How can a small protein hold on to a surface that mixes backbone hydrogen-bonding groups, oily side chains and charges? Each polar group it covers needs a partner to replace water, and each hydrophobic patch needs a matching shape. Here the surface belongs to bacterial selenoprotein B of the glycine/betaine/sarcosine/D-proline reductase family, and the binder has 68 residues.

Target sequence: MAQTDRGSWLERLSNRIFAIPSVAQWWARWRAGRMPAVIDPATGIPFARLAKPLAQCRAALITTGGVHRVDQRPFDMENPDGDATYREIPGDVALAELTITHKYYDHRDADQDINVIFPLEHFRDLAAQGVIGQVAPRHFGFMGHIDGELIQVLTRRTAPEVAQKLRQDEVDFALLTPA

Starting binder: QDFLIVNLTKPDKESDKKIIVDLEELEENPEEVAERFEKGEINAVFYSPEPTESGERLYDIGKQLLKA

A model of the two together, with the target as the first chain:
């Protein structure tokens, strides 16, 4: 069970999203990048919501698994309410430079393969296969133990900061993975 | 394991709209879900077979991404 999930994140994602034929058709239609123009009847001006093809999309990762670079300050494990801050991870990071600071879940498998909770290598594979357009320049790690007054720090400050950085990077979608 | 995919290419529509579709709904009505996503009626796909605290924090983060 847990071993099967740990063995192939990319295969698991494919089994969940692309194993259903109509879901695969949905992804393929989105990759083709065309939606009909919608004309506002009051003005006659075309109102079009252009679906950006997935193959042209820039994708970013956010994890609550406590992932950060080994040279970044570890997350705070002394505060019983946790840590609402985040760490920026470059999209071109070497996976060997990543580590985990998190004592609230069993992360032995993630210590062996970070892709279990931060599937950056799988995103690189998807980009190489033409399924997505690009891996974003910045990705973000949180430690997912955030409680008490720190929840307001998360919702009012640190998550909005991440949102703005994703907008600045022109990220089209984000995959969020918990611990 | 939970995950949340958030589409940032669509304008933020409304906080009260249904913005999340789980995998079972996709499985039952895939063509309808695909049309709604292309029309911008669905902004996120959330897979969470069992609710967890980690999933709640993930959802809290995702809501801020949609607002920005």
């Amino acid at each position: 069970m847990a071993q099967t999930d740990r063995g192939s994140w990319l295969e698991r994602l494919s089994n969940r999203i692309f194993a259903i034929p109509s879901v695969a058709q949905w992804w393929a239609r989105w990759r083709a990048g065309r939606m009909p123009a919608v004309i506002d009847p009051a003005t006659g001006i075309p109102f079009a919501r252009l679906a950006k093809p997935l193959a042209q999309c820039r994708a970013a990762l956010i994890t609550t698994g406590g992932v950060h670079r080994v040279d970044q300050r570890p997350f705070d494990m002394e505060n019983p309410d946790g840590d609402a801050t985040y760490r920026e991870i470059p999209g071109d990071v070497a996976l060997a430079e990543l580590t985990i600071t998190h004592k609230y879940y069993d992360h032995r498998d993630a210590d062996q393969d970070i892709n279990v909770i931060f599937p950056l290598e799988h995103f690189r594979d998807l980009a190489a296969q033409g399924v997505i357009g690009q891996v974003a320049p910045r990705h973000f790690g949180f430690m997912g133990h955030i409680d008490g007054e720190l929840i307001q720090v998360l919702t009012r400050r640190t998550a909005p900061e991440v949102a703005q950085k994703l907008r600045q990077d022109e990220v089209d979608f984000a995959l969020l993975t918990p611990a | 394991q939970d995950f949340l995919i958030v589409n940032l290419t669509k304008p933020d529509k409304e906080s009260d709209k249904k913005i999340i579709v789980d995998l079972e709904e996709l499985e039952e009505n895939p063509e309808e879900v695909a049309e709604r996503f292309e029309k911008g009626e669905i902004n996120a796909v959330f897979y969470s077979p069992e609710p967890t605290e980690s999933g709640e924090r993930l959802y809290d983060i995702g809501k801020q991404l949609l607002k920005a």

Every structure and every verdict on binding here comes from computation, not measurement. All mutations are in the binder, and each mutant is built on and compared with the best design so far.

Problem: What happens on changing leucine 4 and valine 6 to tryptophan in the first strand, and alanine 34 to glycine in the second helix?

Solution: Predicted affinity is lower. Leu4 and Val6 originally pair their backbones with target Leu176 and Ala174, and Ala34 touches target Trp26. The mutant cannot be placed reliably, perhaps because the large rings crowd the strand or glycine loosens the helix.

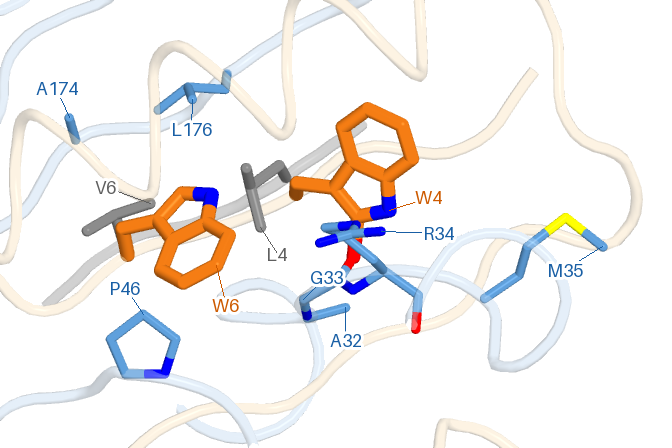
Leucine 4 and valine 6 to tryptophan near target Ala174 and Leu176, with old side chains gray, new ones orange and target residues blue. Here and below, any dashes link polar atoms that lie close in one sampled model; only those that persist from model to model count as bonds in the text.

Problem: How does the binder fare with serine 54 to lysine in the third helix and alanine 68 to leucine at its end?

Solution: The modelled interface deteriorates. Ser54 hydrogen-bonds to target Thr64 and Ala179, whereas Lys54 only rests against Ala179. Leu68 keeps alanine's contacts, though the binder shifts. The lost hydrogen bonds may be the cost.

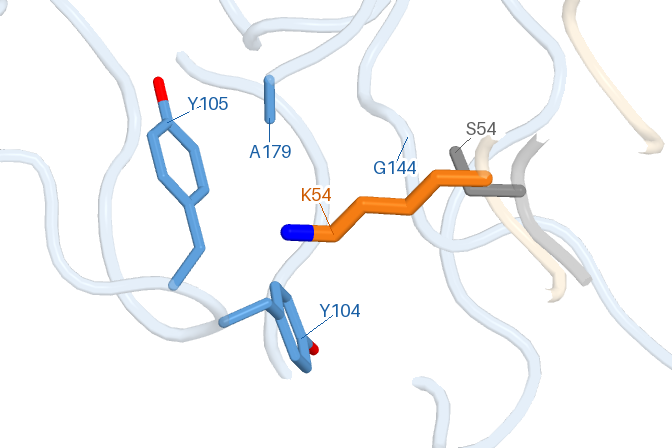
Serine 54 to lysine near target Gly144 and Ala179, with the old binder overlaid on the new pose.

Problem: What follows from lysine 10 to alanine in a loop and phenylalanine 37 to aspartate in the second helix?

Solution: Predicted affinity falls, and no dependable binding mode emerges. Lys10 originally lies against target Arg49, and Phe37 against target Trp26 and Trp30. A small carboxylate is probably a poor partner for those aromatic rings.

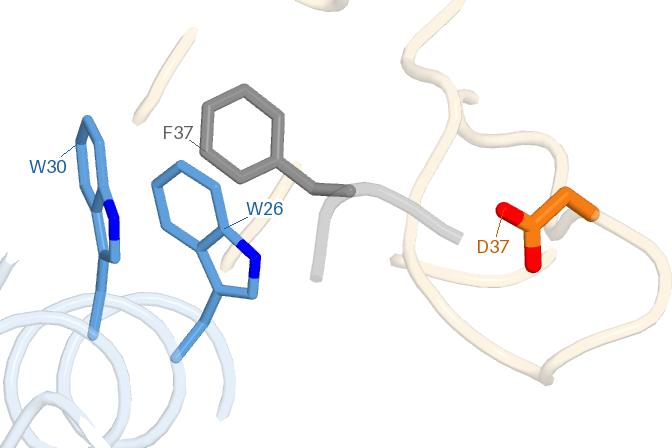
Phenylalanine 37 to aspartate, overlaid on the earlier pose beside target Trp26 and Trp30.

Problem: What do phenylalanine 3 to proline and leucine 4 to glycine do in the first strand?

Solution: They lower predicted affinity. In a shifted pose, Pro3 meets target Leu13 and Leu175, where Phe3 made only glancing contacts. Gly4 keeps the backbone bond to target Leu176 but loses leucine's packing there. Both new residues generally suit strands poorly, which may contribute.

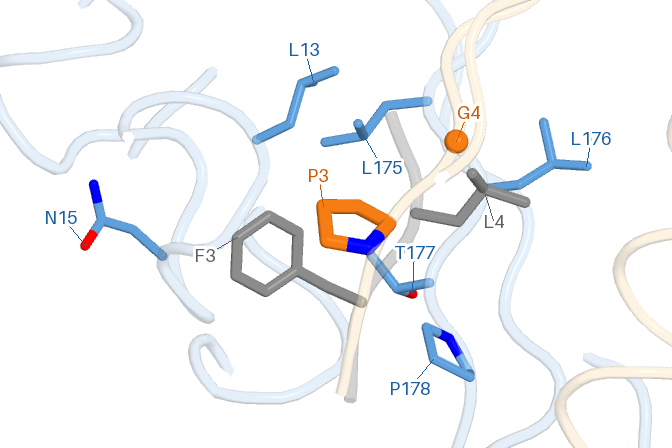
Phenylalanine 3 to proline and leucine 4 to glycine, near target Leu13, Leu175 and Leu176.

Problem: What about leucine 8 to arginine, just past the first strand, with leucine 23 to isoleucine in the first helix?

Solution: Predicted affinity is far lower, and the binder's placement becomes uncertain. Leu8 nestles among target Leu166, Arg167, Val171, Asp172 and Phe173, while Leu23 only grazes target Ile20. Putting a charge in that largely hydrophobic pocket is the likelier cause.

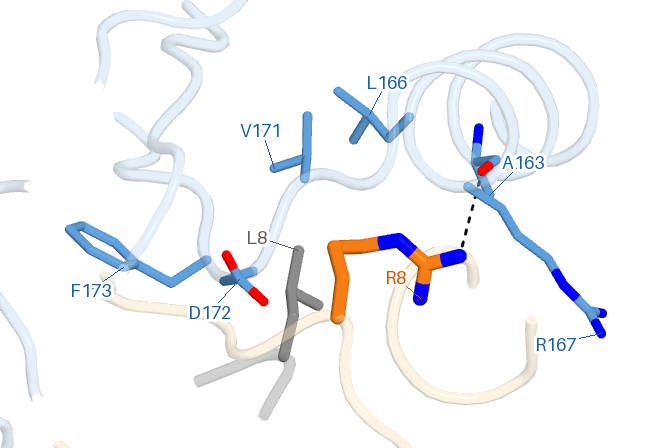
Leucine 8 to arginine among target Leu166, Arg167, Val171 and Phe173.

Problem: In the third helix, what comes of arginine 57 to glutamate and leucine 58 to lysine?

Solution: The modelled interface deteriorates sharply, leaving no trustworthy pose. Arg57 originally lies along target Ile146 and Ile151, and Leu58 against target Thr64, Leu176, Thr177 and Pro178. Glutamate offers less hydrocarbon, and lysine would probably have to bury its charge.

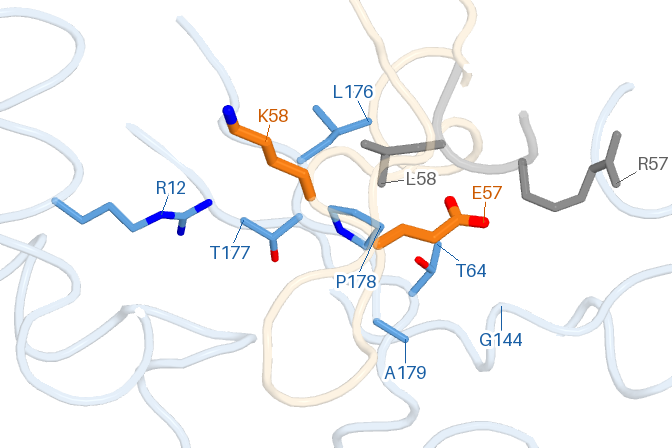
Arginine 57 to glutamate and leucine 58 to lysine, overlaid on the earlier pose near target Thr64, Leu176 and Pro178.

Problem: What is the effect of valine 6 to alanine in the first strand and threonine 9 to asparagine in the following loop?

Solution: Predicted affinity is about the same. Ala6 keeps the backbone bond to target Ala174. Thr9 touches target Lys52 and pairs its backbone with target Asp172, and Asn9 still touches and hydrogen-bonds to Asp172. The starting binder remains the best design so far.

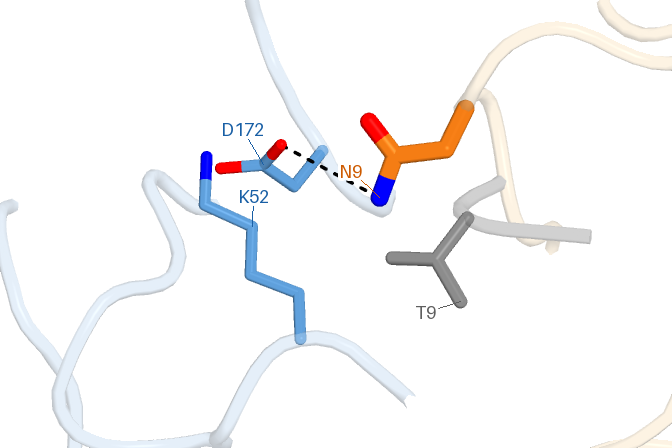
Threonine 9 to asparagine beside target Lys52 and Asp172.

Problem: How does leucine 26 to phenylalanine in the first helix combine with leucine 58 to lysine and leucine 65 to isoleucine in the third?

Solution: This mutant has much lower predicted affinity and no settled placement. Leu26 originally just brushes target Val23, while Leu65 fits against target Ile62, Ala163, Leu166 and Leu176. Lys58 is again a suspect, although isoleucine's different branching could also disturb the fit.

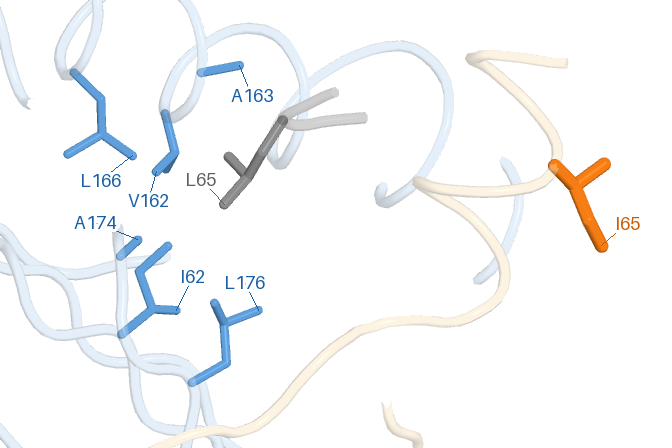
Leucine 65 to isoleucine, overlaid on the earlier pose near target Ile62, Leu166 and Leu176.

Problem: What results from proline 11 to isoleucine in a loop and glutamate 31 to lysine in the second helix?

Solution: The modelled interface worsens. Neither original residue consistently touches the target. Ile11 gains contact with target Ala48 and the binder moves, but the contacts do not explain the decline.

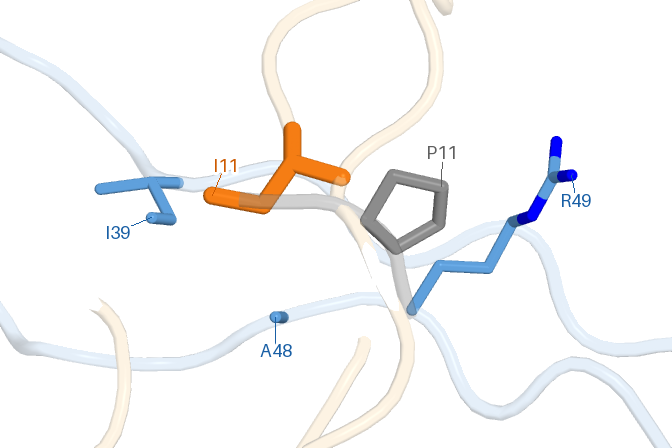
Proline 11 to isoleucine near target Ile39, Ala48 and Arg49.

Problem: What happens with aspartate 2 to tryptophan and leucine 8 to asparagine in loops, plus glutamine 64 to alanine in the third helix?

Solution: Predicted affinity drops steeply, and the complex cannot be modelled with confidence. Asp2 originally touches target Pro178, and Gln64 touches target Thr155, Ala159 and Pro160. Polar asparagine may suit Leu8's pocket poorly, though any of these mutations could contribute.

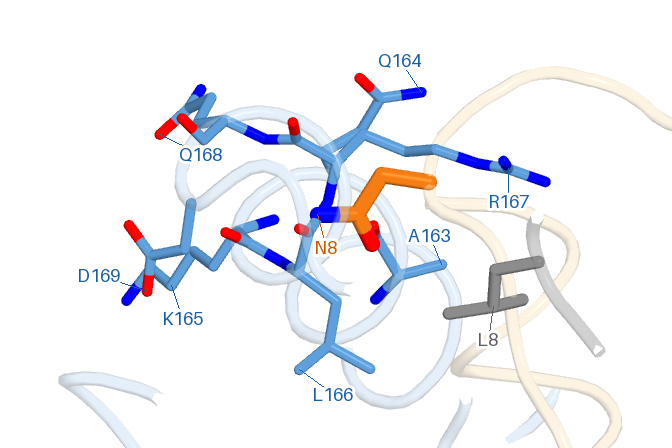
Leucine 8 to asparagine, overlaid on the earlier pose near target Leu166 and Arg167.

Problem: What if threonine 9 to asparagine is paired with leucine 23 to tyrosine in the first helix?

Solution: Predicted affinity is higher, making this the best design so far. Asn9 hydrogen-bonds to target Asp172 and gives up threonine's contact with target Lys52. Tyr23 has no lasting partner, while binder Ile5 gains target Phe173. Since Asn9 brought no gain alongside Ala6, neither mutation can take sole credit.

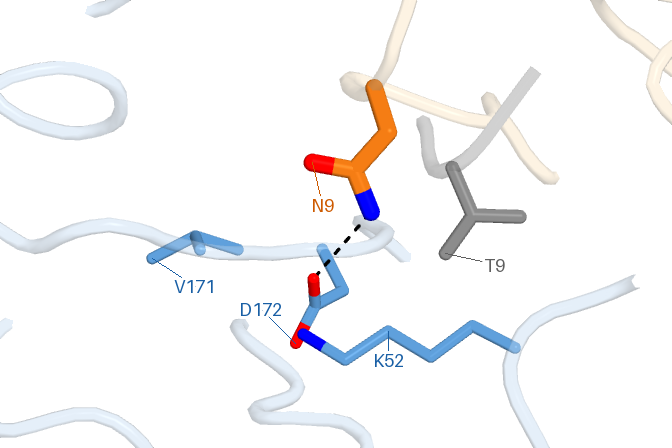
Threonine 9 to asparagine near target Lys52, Val171 and Asp172.

Problem: What comes of isoleucine 19 to leucine in the second strand, glutamate 27 to leucine in the first helix and proline 51 to aspartate in a loop?

Solution: The modelled interface deteriorates greatly. None of these positions steadily contacts the target before or after. The binder shifts and its Ile5 loses target Phe173, suggesting an indirect effect.

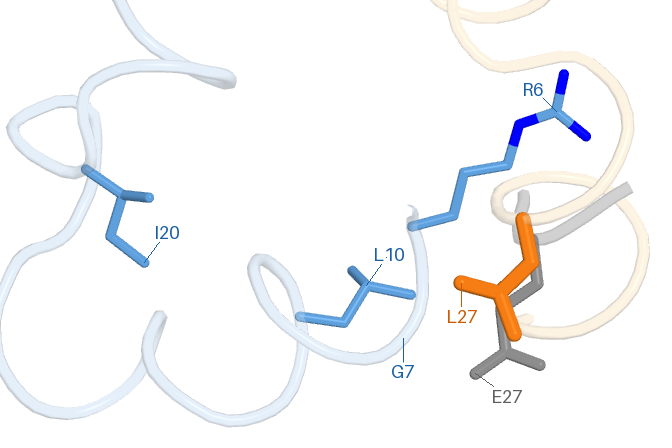
Glutamate 27 to leucine, with target Arg6, Leu10 and Ile20.

Problem: How does the binder respond to asparagine 43 to aspartate in a loop and tyrosine 59 to lysine in the third helix?

Solution: The modelled interface improves, and both mutations are carried forward. Neither position holds a steady contact, old or new. Binder Ile5 gains target Leu175, while binder Glu53 loses hydrogen bonds to target His145 and Ile146, so the contacts offer no clear explanation.

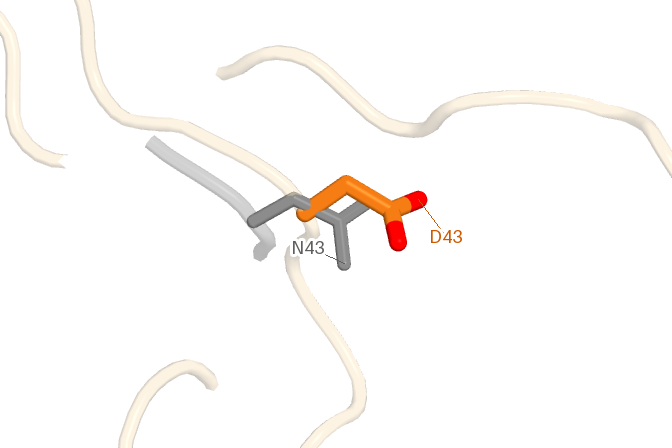
Asparagine 43 to aspartate, with no target residue near enough to draw.

Problem: What follows from leucine 8 to tryptophan, with tyrosine 47 to asparagine in the third strand and glutamate 53 to glycine in the third helix?

Solution: Predicted affinity rises, and this mutant becomes the best design so far. Trp8 keeps leucine's hydrophobic partners and its backbone bond to target Asp172, and also presses against target Arg167 and Ala174. As the pose shifts, Asn9 reaches target Ala51, Lys52 and Cys57. Positions 47 and 53 lack steady contacts, so a fuller pocket is a plausible cause, though Trp8 is not tested alone.

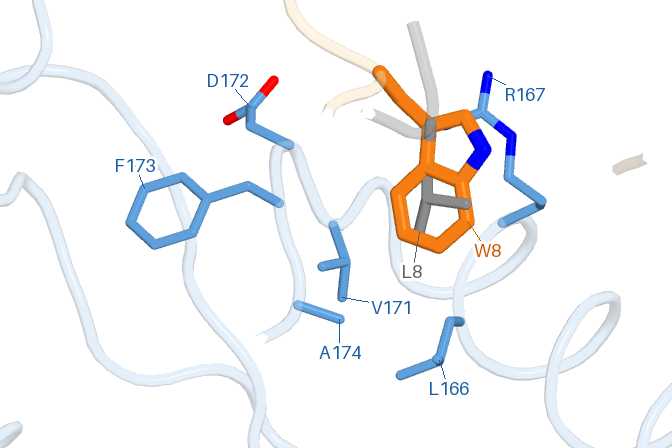
Leucine 8 to tryptophan among target Leu166, Arg167, Phe173 and Ala174.

Problem: What do the loop mutations glutamate 14 to lysine and aspartate 43 to leucine bring?

Solution: They bring far lower predicted affinity. Neither position steadily engages the target in either design. The binder resettles, gaining contacts with target Val23, Trp26 and Arg29 while its Ile5 loses target Phe173. The size of the drop is unexplained.

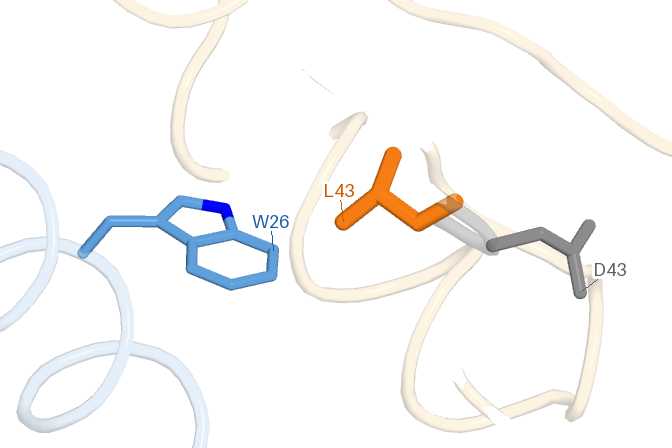
Aspartate 43 to leucine, with target Trp26.

Problem: What happens with glutamate 27 to leucine in the first helix and aspartate 60 to histidine in the third?

Solution: The modelled interface deteriorates severely, and no reliable pose remains. In the best design so far, Glu27 forms a salt bridge with target Arg16, and Asp60 touches target Thr155. Leucine cannot form that bridge, but Leu27 also appears in a poor mutant before the bridge exists, so its loss may not be the whole cause.

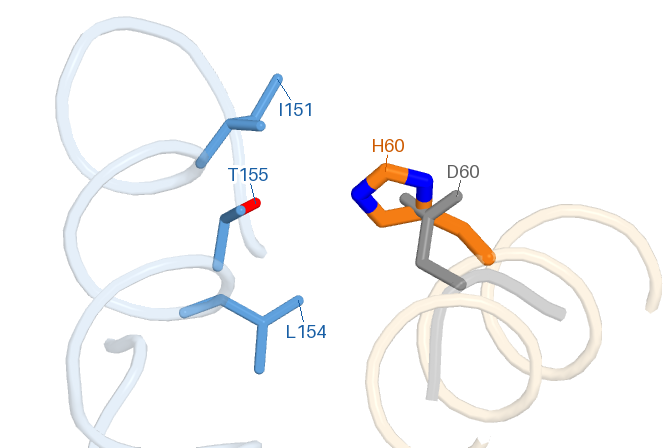
Aspartate 60 to histidine near target Ile151, Leu154 and Thr155.

The best design overall carries Trp8, Asn9, Tyr23, Asp43, Asn47, Gly53 and Lys59. Its predicted affinity is far higher than the starting binder's, and its interface is modelled with confidence.

Final binder: QDFLIVNWNKPDKESDKKIIVDYEELEENPEEVAERFEKGEIDAVFNSPEPTGSGERLKDIGKQLLKA

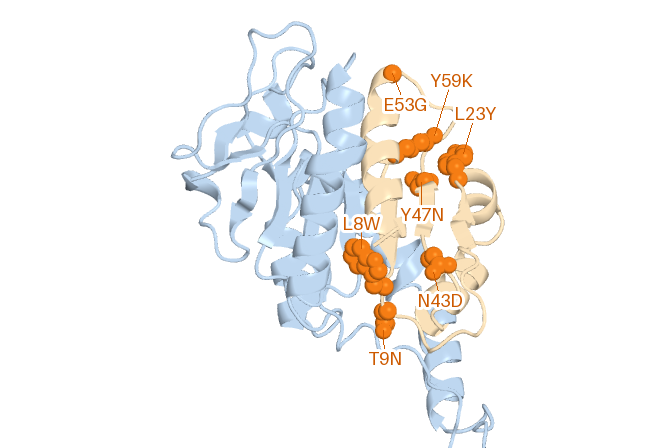
The final complex, with the target pale blue, the binder pale orange and side chains that differ from the start as orange spheres.

The predictions favor a binder whose Leu4, Val6, Trp8 and Asn9 pair their backbones with the target from Leu176 to Asp172. Position 8 suits a large hydrophobic side chain, and position 9 accepts a small polar one. On the third helix, aliphatic Leu58, Ile61 and Leu65 cover the patch around target Ile62 and Leu176. Hydrophobic Phe3, Ile5 and Phe37 add packing, while acidic Asp12 and Glu27 meet target Arg49 and Arg16.

Because the mutations come in groups, the warnings are inferences. The predictions disfavor charged or small polar residues at binder position 8, charge at 37 or 58, paired tryptophans at 4 and 6, and proline with glycine in the first strand. Positions without target contacts also deserve care, since changing them can move the whole modelled interface.